# A nanobody against a DUF3194 domain-containing protein

The surface this nanobody covered on its target, a DUF3194 domain-containing protein, centred on a helix whose exposed face was mostly small and nonpolar side chains, with strands and charged residues around it. None of the binders described here was made or assayed, and their structures and binding effects are all predictions.

Target sequence: MAELHQATVEWSGDRTLATVFLAAASRPNCSAQITESGEQAHLTVVVEHESLQELRDIVDRLLVAFADIEGE

Starting nanobody: EVQLVESGGGLVKPGGSLRLSCAASGFEFEYPVHAWFRQAPGKEREFVSAISKYGLDLYARSVKGRFTISRDNAKNSLYLQMNSLRAEDTAVYYCAALDRPKNAGDEEVTLYWGQGTLVTVSS

The two are predicted to dock like this:
């Protein structure tokens, strides 16, 4: 069995923003889920890859995308 | 079934304007969030703008002040007015809708994409 590296990215905040982040996380190697409470939401993105370097790169790009969405 | 159909793409010179449209149908859930994403050649799909059922507007930094998202609930349509277009805005633009299954129990949000419409900004 190939070794699989895993990282979890979590975010909590406005539910509209969380659902946009979910759409942004719709990419290879990413599995995302949302749970909601009122107008708040919790987003979890699990990233998996056989290469640790590629895993770090995927996570870094995902975080940049989230930051760009949060831009004023 | 949910259906998203984009239109309005084309060739435009720098500084010009285009208006994209996305006709949506078949939503069964209370809180659709609509968004525009784009993908330029050789790049990952990136966020452009989003609007919620309650009128909250979000924009990527690179388009803020130049693009305006709007929604016509009576026509169930989403629009993106793109002004002051630049070469870096060249991309396939995708309409996306996010909806939550009312009875899923799994908190799953279902993501729907349109086919995309090409915008080319070039002399």
């Amino acid at each position: 069995m190939a070794e699989l590296h895993q990282a979890t990215v979590e975010w909590s905040g406005d539910r509209t923003l969380a659902t946009v982040f979910l759409a942004a996380a719709s990419r290879p190697n990413c599995s995302a889920q949302i749970t909601e409470s009122g107008e708040q939401a919790h987003l979890t993105v699990v990233v998996e890859h056989e290469s640790l370097q590629e895993l770090r790169d995927i996570v870094d790009r995902l975080l940049v995308a989230f930051a760009d969405i949060e831009g004023e | 079934e949910v259906q998203l159909v984009e239109s309005g793409g084309g060739l435009v010179k720098p500084g010009g304007s285009l208006r994209l449209s996305c006709a949506a149908s078949g939503f069964e859930f209370e809180y659709p969030v609509h968004a525009w994403f784009r993908q330029a050649p050789g790049k990952e799909r990136e966020f452009v703008s989003a609007i919620s059922k309650y009128g909250l507007d979000l924009y990527a930094r690179s388009v803020k002040g130049r693009f305006t998202i709007s929604r016509d609930n009576a026509k169930n349509s989403l629009y993106l007015q793109m002004n002051s277009l630049r070469a870096e805005d060249t991309a396939v633009y995708y309409c996306a809708a996010l909806d939550r299954p009312k009875n899923a129990g799994d908190e799953e949000v279902t993501l729907y994409w349109g086919q995309g419409t090409l915008v080319t900004v070039s002399s």

Residues are numbered sequentially along each chain, not by an antibody scheme. At the start, binder V33 in CDR1, S52, L56 and L58 in CDR2, and L98, V109 and L111 in CDR3 lay along the target from T16 to S26. Framework F37 covered target A23 and A24, F47 met target V20 and I69, and E44 formed salt bridges with target R27 and R61.

## The two ends of the helix

The first design carried Y54R/L56G in CDR2, where Y54 grazed target R15 and L56 rested on target T16. Predicted binding was essentially unchanged, and the starting nanobody remained the parent sequence, the one on which further substitutions were made. Neither new residue held a steady contact, suggesting that the old contacts contributed little.

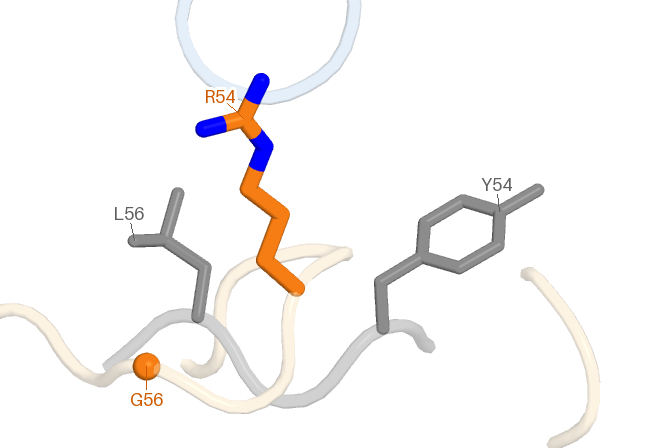
Y54R/L56G, with the old binder laid onto the new pose, old side chains gray and new ones orange; target residues, blue in close-ups, are too distant to be drawn here. In every panel, a dashed line is a polar contact in that particular model; the text counts only contacts that most of the models share.

L111I altered a CDR3 leucine that lay against target A23 and S26. The design ranked higher and became the parent sequence. Isoleucine kept only A23, and binder L98 left target L22, but framework R61 and K64 gained hydrogen bonds to the target backbone at A67, D68 and G71. The branched side chain may have subtly reseated the nanobody, since its own contacts did not explain the gain.

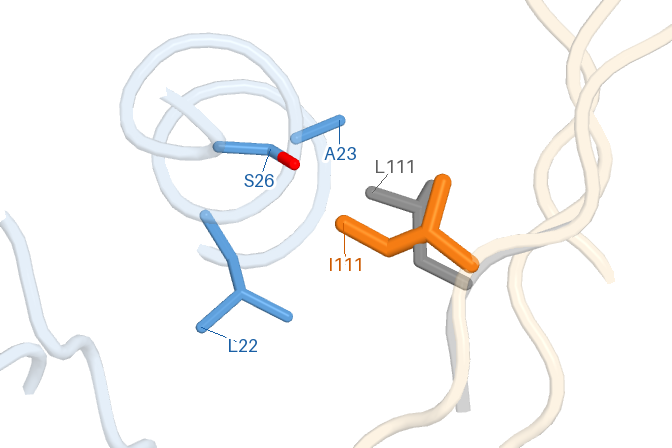
L111I beside target L22, A23 and S26.

L58K put a charge in place of a leucine that bridged target L17 and V20 on the helix and I69 on a strand. Predicted binding was sharply reduced. Lysine only skimmed target I69 and E70, binder L56 came off target T16, and two of the new framework hydrogen bonds disappeared. This nonpolar patch probably offered little compensation for stripping water from a charged group.

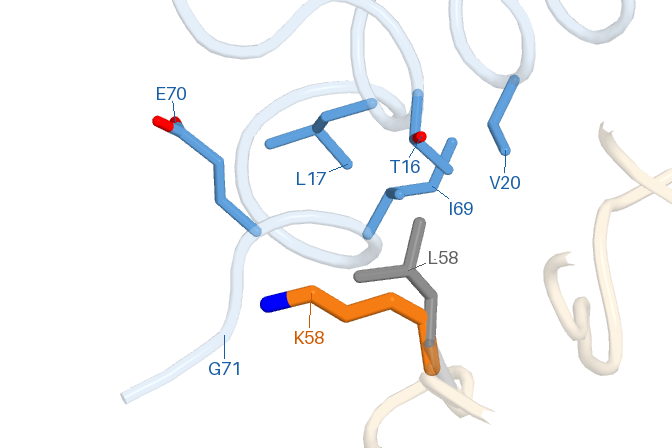
L58K with target L17, V20, I69 and E70.

## The strands flanking the helix

K53E/D57K/R100T/D106I changed two loops together. K53 had no steady contact, D57 shared a backbone hydrogen bond with target E72, R100 engaged target T19 and formed a salt bridge with E36, and D106 grazed target I34. Predicted binding improved, and all four substitutions were carried forward.

K57 kept the backbone bond and added packing against target E72, while T100 hydrogen-bonded to target R15. E53 and I106 were as peripheral as their predecessors. No single substitution could be credited, but the salt bridge at position 100 was evidently dispensable in this combination.

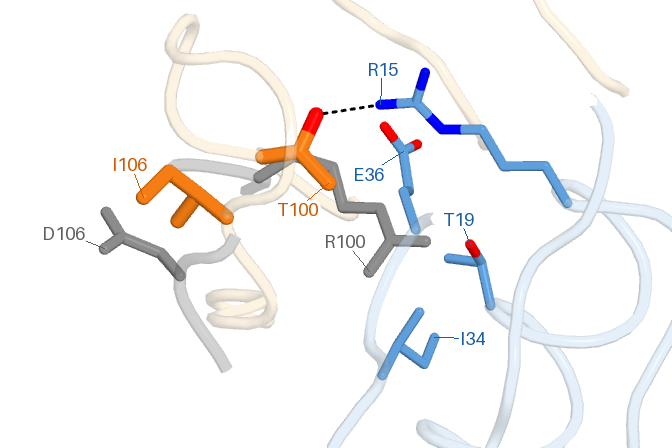
R100T/D106I with target R15, T19, I34 and E36.

Next came K57R/L58A/I106L/V109Y. In the parent sequence, K57 lay against target E72, L58 filled its nonpolar patch, I106 brushed target I34, and V109 touched target L22. This design ranked far lower. R57 gained a salt bridge to E72, Y109 retained L22, and L106 grazed target Q33, but A58 hardly reached the target. Leaving the patch uncovered seemed the likeliest cost, although that substitution was not isolated.

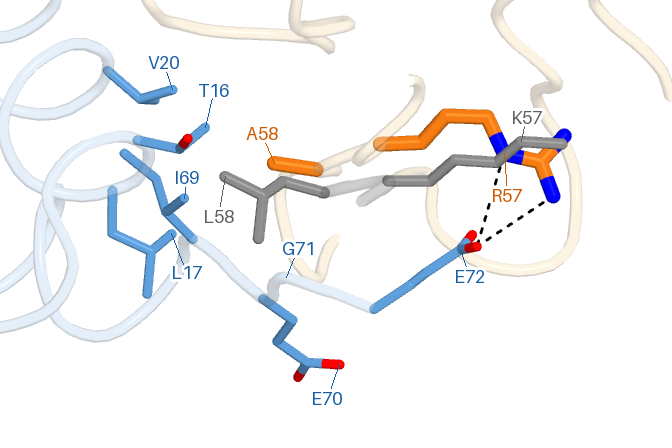
K57R/L58A near target L17, V20, I69 and E72.

L58I changed only the branching of the side chain contacting target L17, V20 and I69. Predicted binding was reduced. Isoleucine held L17 alone, and binder K57 and Y59 lost their packing against target E72, though K64 gained a salt bridge there. Because the two isomers are similarly hydrophobic, the result pointed to shape: leucine branches farther from the backbone and apparently spanned the patch better.

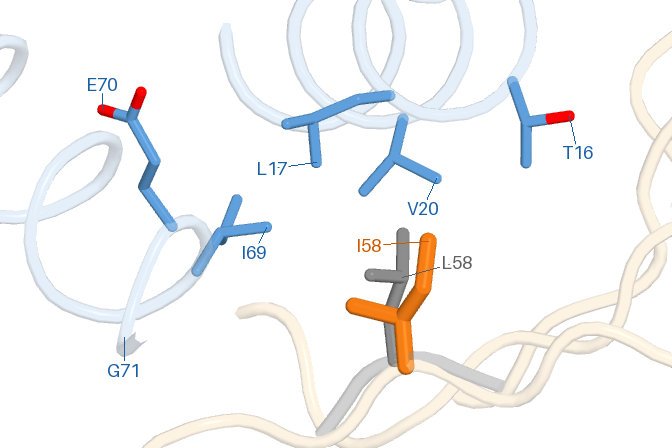
L58I with target L17, V20 and I69.

L56Y/L58W/G105V/I111F enlarged four residues: L56 on target T16, L58 in its patch, G105 just touching target E36, and I111 on target L22 and A23. The design ranked below the parent sequence. Y56 made no steady contact, and W58 reached target L17 and I69 through G71 but missed V20. V105 found target Q33, while F111 kept the existing contacts. The CDR2 aromatics may have fitted poorly, but the four effects could not be separated.

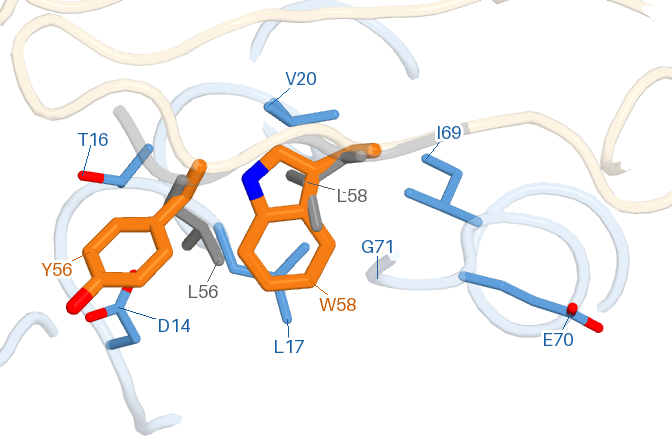
L56Y/L58W around target T16, L17, V20 and I69.

## CDR3 along the strand edge

In D99I/E107L, two CDR3 acids became hydrophobic. D99 had no steady partner, whereas E107 lay against target I34 and shared a backbone hydrogen bond with it. Predicted binding improved, making this the parent sequence. L107 preserved the bond and extended its packing to target R15 and E36, and binder L98 picked up target V20. Leucine plausibly suited I34 and the aliphatic parts of the charged side chains, while removing a negative charge near E36. I99 stayed out of contact, though an indirect contribution remained possible.

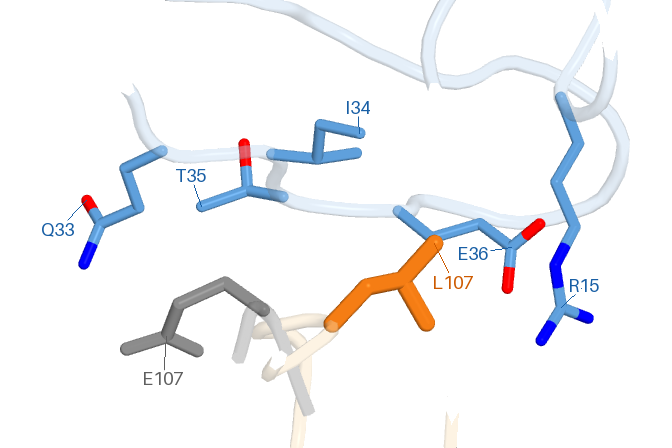
E107L beside target R15, I34 and E36.

L107I then rebranched the leucine touching target R15, I34 and E36. The ranking hardly moved, so L107 was retained. Isoleucine gave up R15 but kept the other two contacts and the backbone bond, suggesting that this site was less particular about shape than position 58.

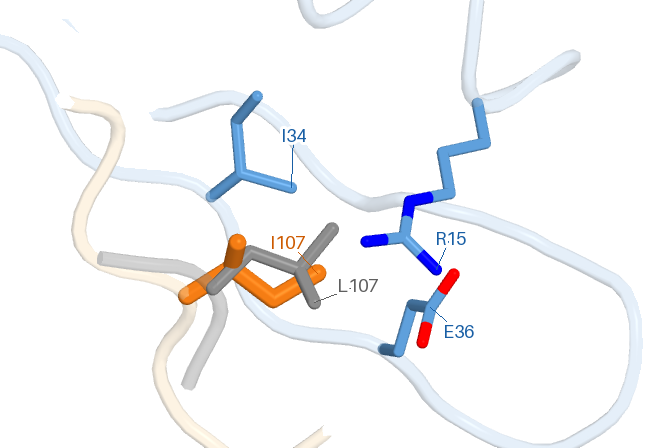
L107I with target R15, I34 and E36.

G105N added a side chain to a glycine whose backbone now hydrogen-bonded to that of target E36. Predicted binding was about the same, and glycine stayed. Asparagine made only glancing contact with E36, so that hydrogen bond appeared to carry little weight.

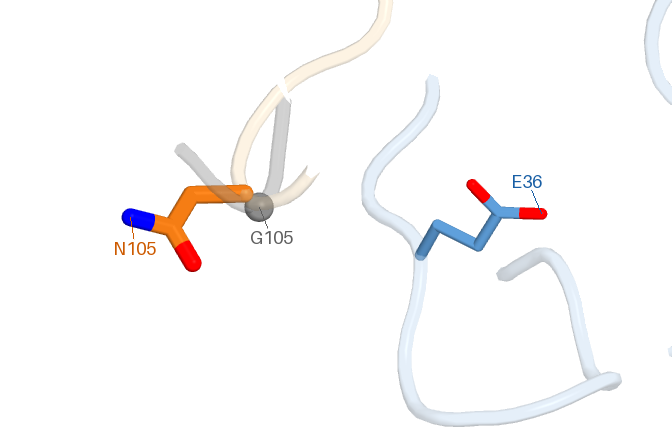
G105N next to target E36.

## The helix face and its borders

S52L/L98H replaced a serine resting on target T16 and a leucine covering target T19, V20 and A23. The design ranked much lower. H98 hydrogen-bonded to T19 and kept A23 but lost V20, while L52 made only marginal contacts. Binder L56 and L58 also slipped from target T16 and L17, respectively. The new polar bonds apparently could not offset the disturbed packing, which either substitution might have caused.

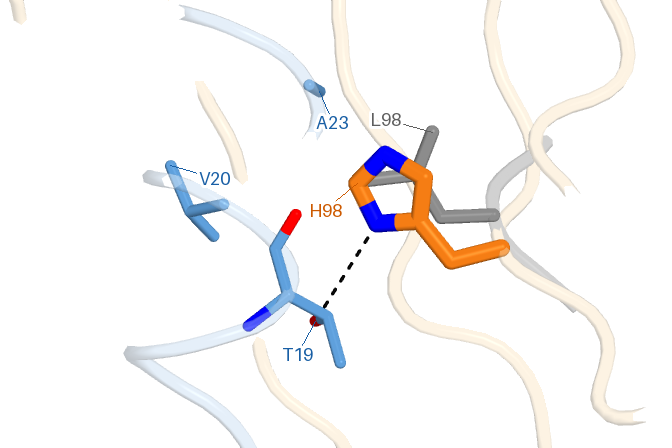
L98H over target T19, V20 and A23.

S52G/L98F removed the side chain on target T16 and enlarged the one over T19, V20 and A23. Here too, predicted binding was greatly reduced. G52 scarcely met T16, F98 missed V20, and framework F37 and E44 lost their respective contacts with target A24 and R61. A rigid ring may have sat less well on the helix than leucine, although removing the serine could also have mattered.

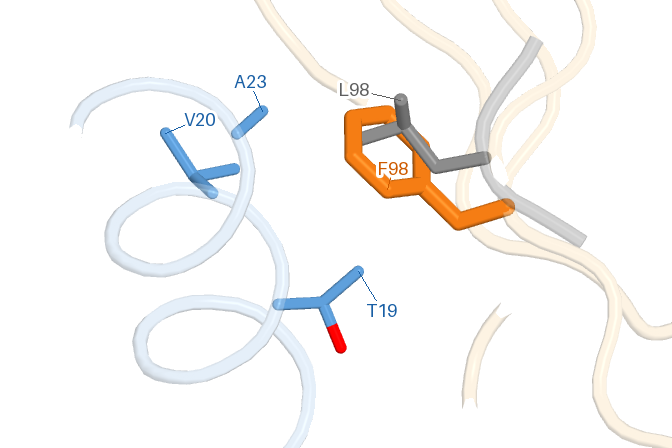
L98F against target T19, V20 and A23.

Y59W/L98F/K102Y/L107Y placed new aromatics at four positions. Y59 had paired with the backbone of target E70 and touched E72, L98 covered the helix, K102 grazed target R15, and L107 lay along target R15, I34 and E36. The combination ranked lower.

W59 spread across target E70 to E72, and Y102 had no steady contact. F98 again missed target V20, while Y107 gained a hydrogen bond to R15 but lost the backbone bond to I34. Those losses, along with binder L58 leaving target I69, were all plausible contributors.

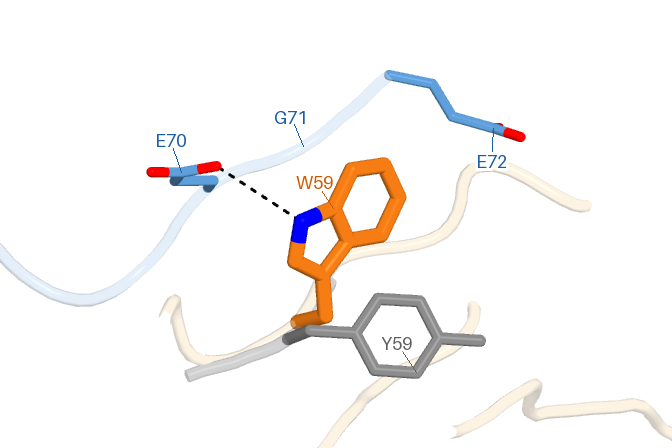
Y59W alongside target E70, G71 and E72.

L58R exchanged the leucine on target L17, V20 and I69 for arginine. A large reduction in predicted binding followed. Arginine formed a salt bridge with target D14 and touched L17 and E72, but abandoned V20 and I69, and binder K57 lost its hold on E72. As with lysine, a charged side chain seemed a poor replacement for the close nonpolar fit, even with a partner for its charge.

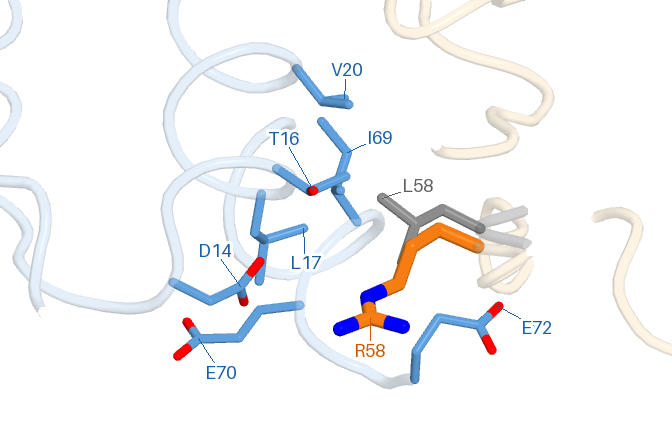
L58R among target D14, L17, V20, I69 and E72.

L98S/V109I shortened the residue over target T19, V20 and A23 and lengthened the one on target L22. This pair ranked lower than the parent sequence. I109 added target I34 and E36, but S98 only brushed T19, and binder L58 lost target V20. Serine was probably too small and polar to cover the helix, though neither substitution was tried alone.

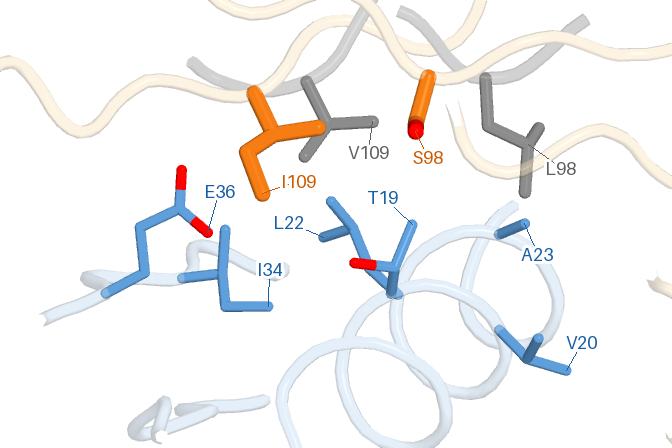
L98S/V109I with target T19, V20, L22, A23, I34 and E36.

I106L changed a residue that by now rested on target Q33 and T35. Predicted binding was effectively unchanged, and isoleucine was kept. Leucine contacted Q33 alone, which suggested that the T35 contact added little.

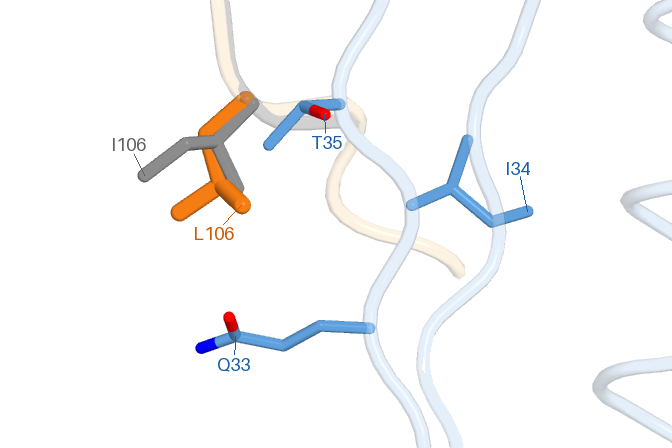
I106L beside target Q33, I34 and T35.

V33Y/L58Y replaced a valine that now only skimmed target T16, T19 and V20, together with the leucine on target L17, V20 and I69. The design fell far down the ranking. Y33 hydrogen-bonded to T16 and lay against T19, while Y58 kept all of leucine's partners and added target T16 and G71. These contacts did not explain the result. Binder L98 lost target V20 and K64 lost packing on target E72, so the rings may have displaced their neighbours.

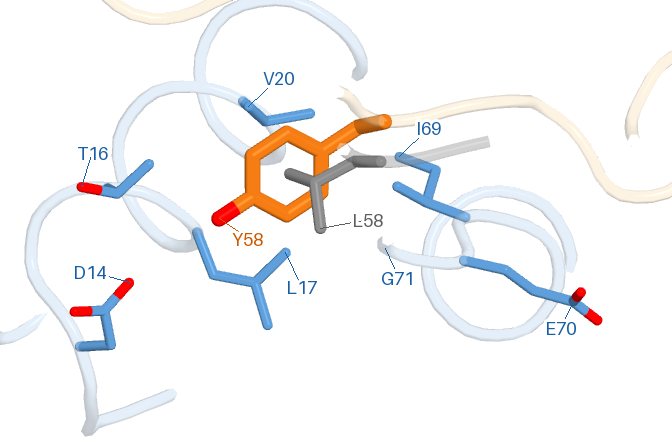
L58Y with target T16, L17, V20, I69 and G71.

I111L restored the starting residue where isoleucine touched target A23. Predicted binding was reduced. Leucine still met A23, but binder L98 lost target V20. This agreed with the earlier L111I result and again suggested that position 111 acted through the seating of other residues.

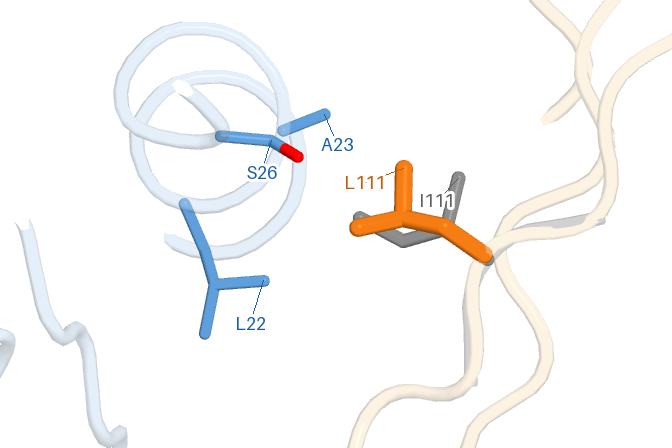
I111L near target L22, A23 and S26.

## The interface as a whole

The best design overall was the one produced by D99I/E107L. It carried K53E/D57K/D99I/R100T/D106I/E107L/L111I, ranked far higher than the starting nanobody, and had a confidently predicted interface.

Final nanobody: EVQLVESGGGLVKPGGSLRLSCAASGFEFEYPVHAWFRQAPGKEREFVSAISEYGLKLYARSVKGRFTISRDNAKNSLYLQMNSLRAEDTAVYYCAALITPKNAGILEVTIYWGQGTLVTVSS

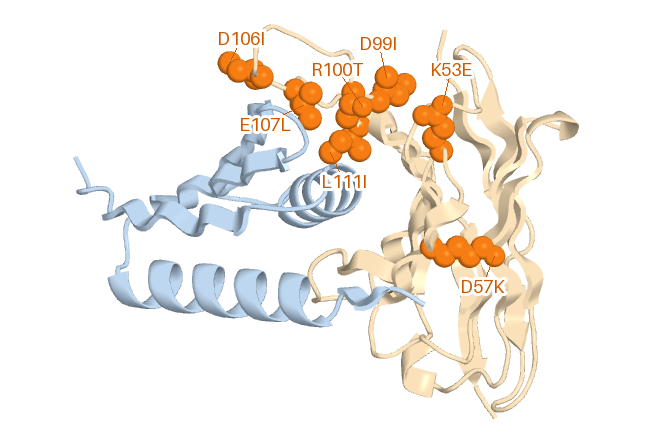
The final complex, with the target pale blue, the binder pale orange and side chains that differ from the start as orange spheres.

The predictions favored medium-sized aliphatic side chains over the target helix. The clearest case was binder L58, bridging target L17, V20 and I69, where even isoleucine ranked lower. Leucine also appeared best at binder position 98, over target T19, V20 and A23, although its replacements always came with other substitutions. At position 111, isoleucine was preferred to leucine in both directions. Framework F37, F47 and E44 contacted the target in the starting and final designs but were never varied.

At the flanks, the favored design paired backbones, binder K57 and Y59 with target E72 and E70, and binder L107 with target I34, while framework R61 and K64 met the target acids D68 and E70. Either leucine or isoleucine served at binder positions 106 and 107. The predictions argued against charge at position 58 and, less directly, against small residues or rings at 58 and 98. Extra salt bridges and hydrogen bonds did not rescue designs that gave up packing around target V20.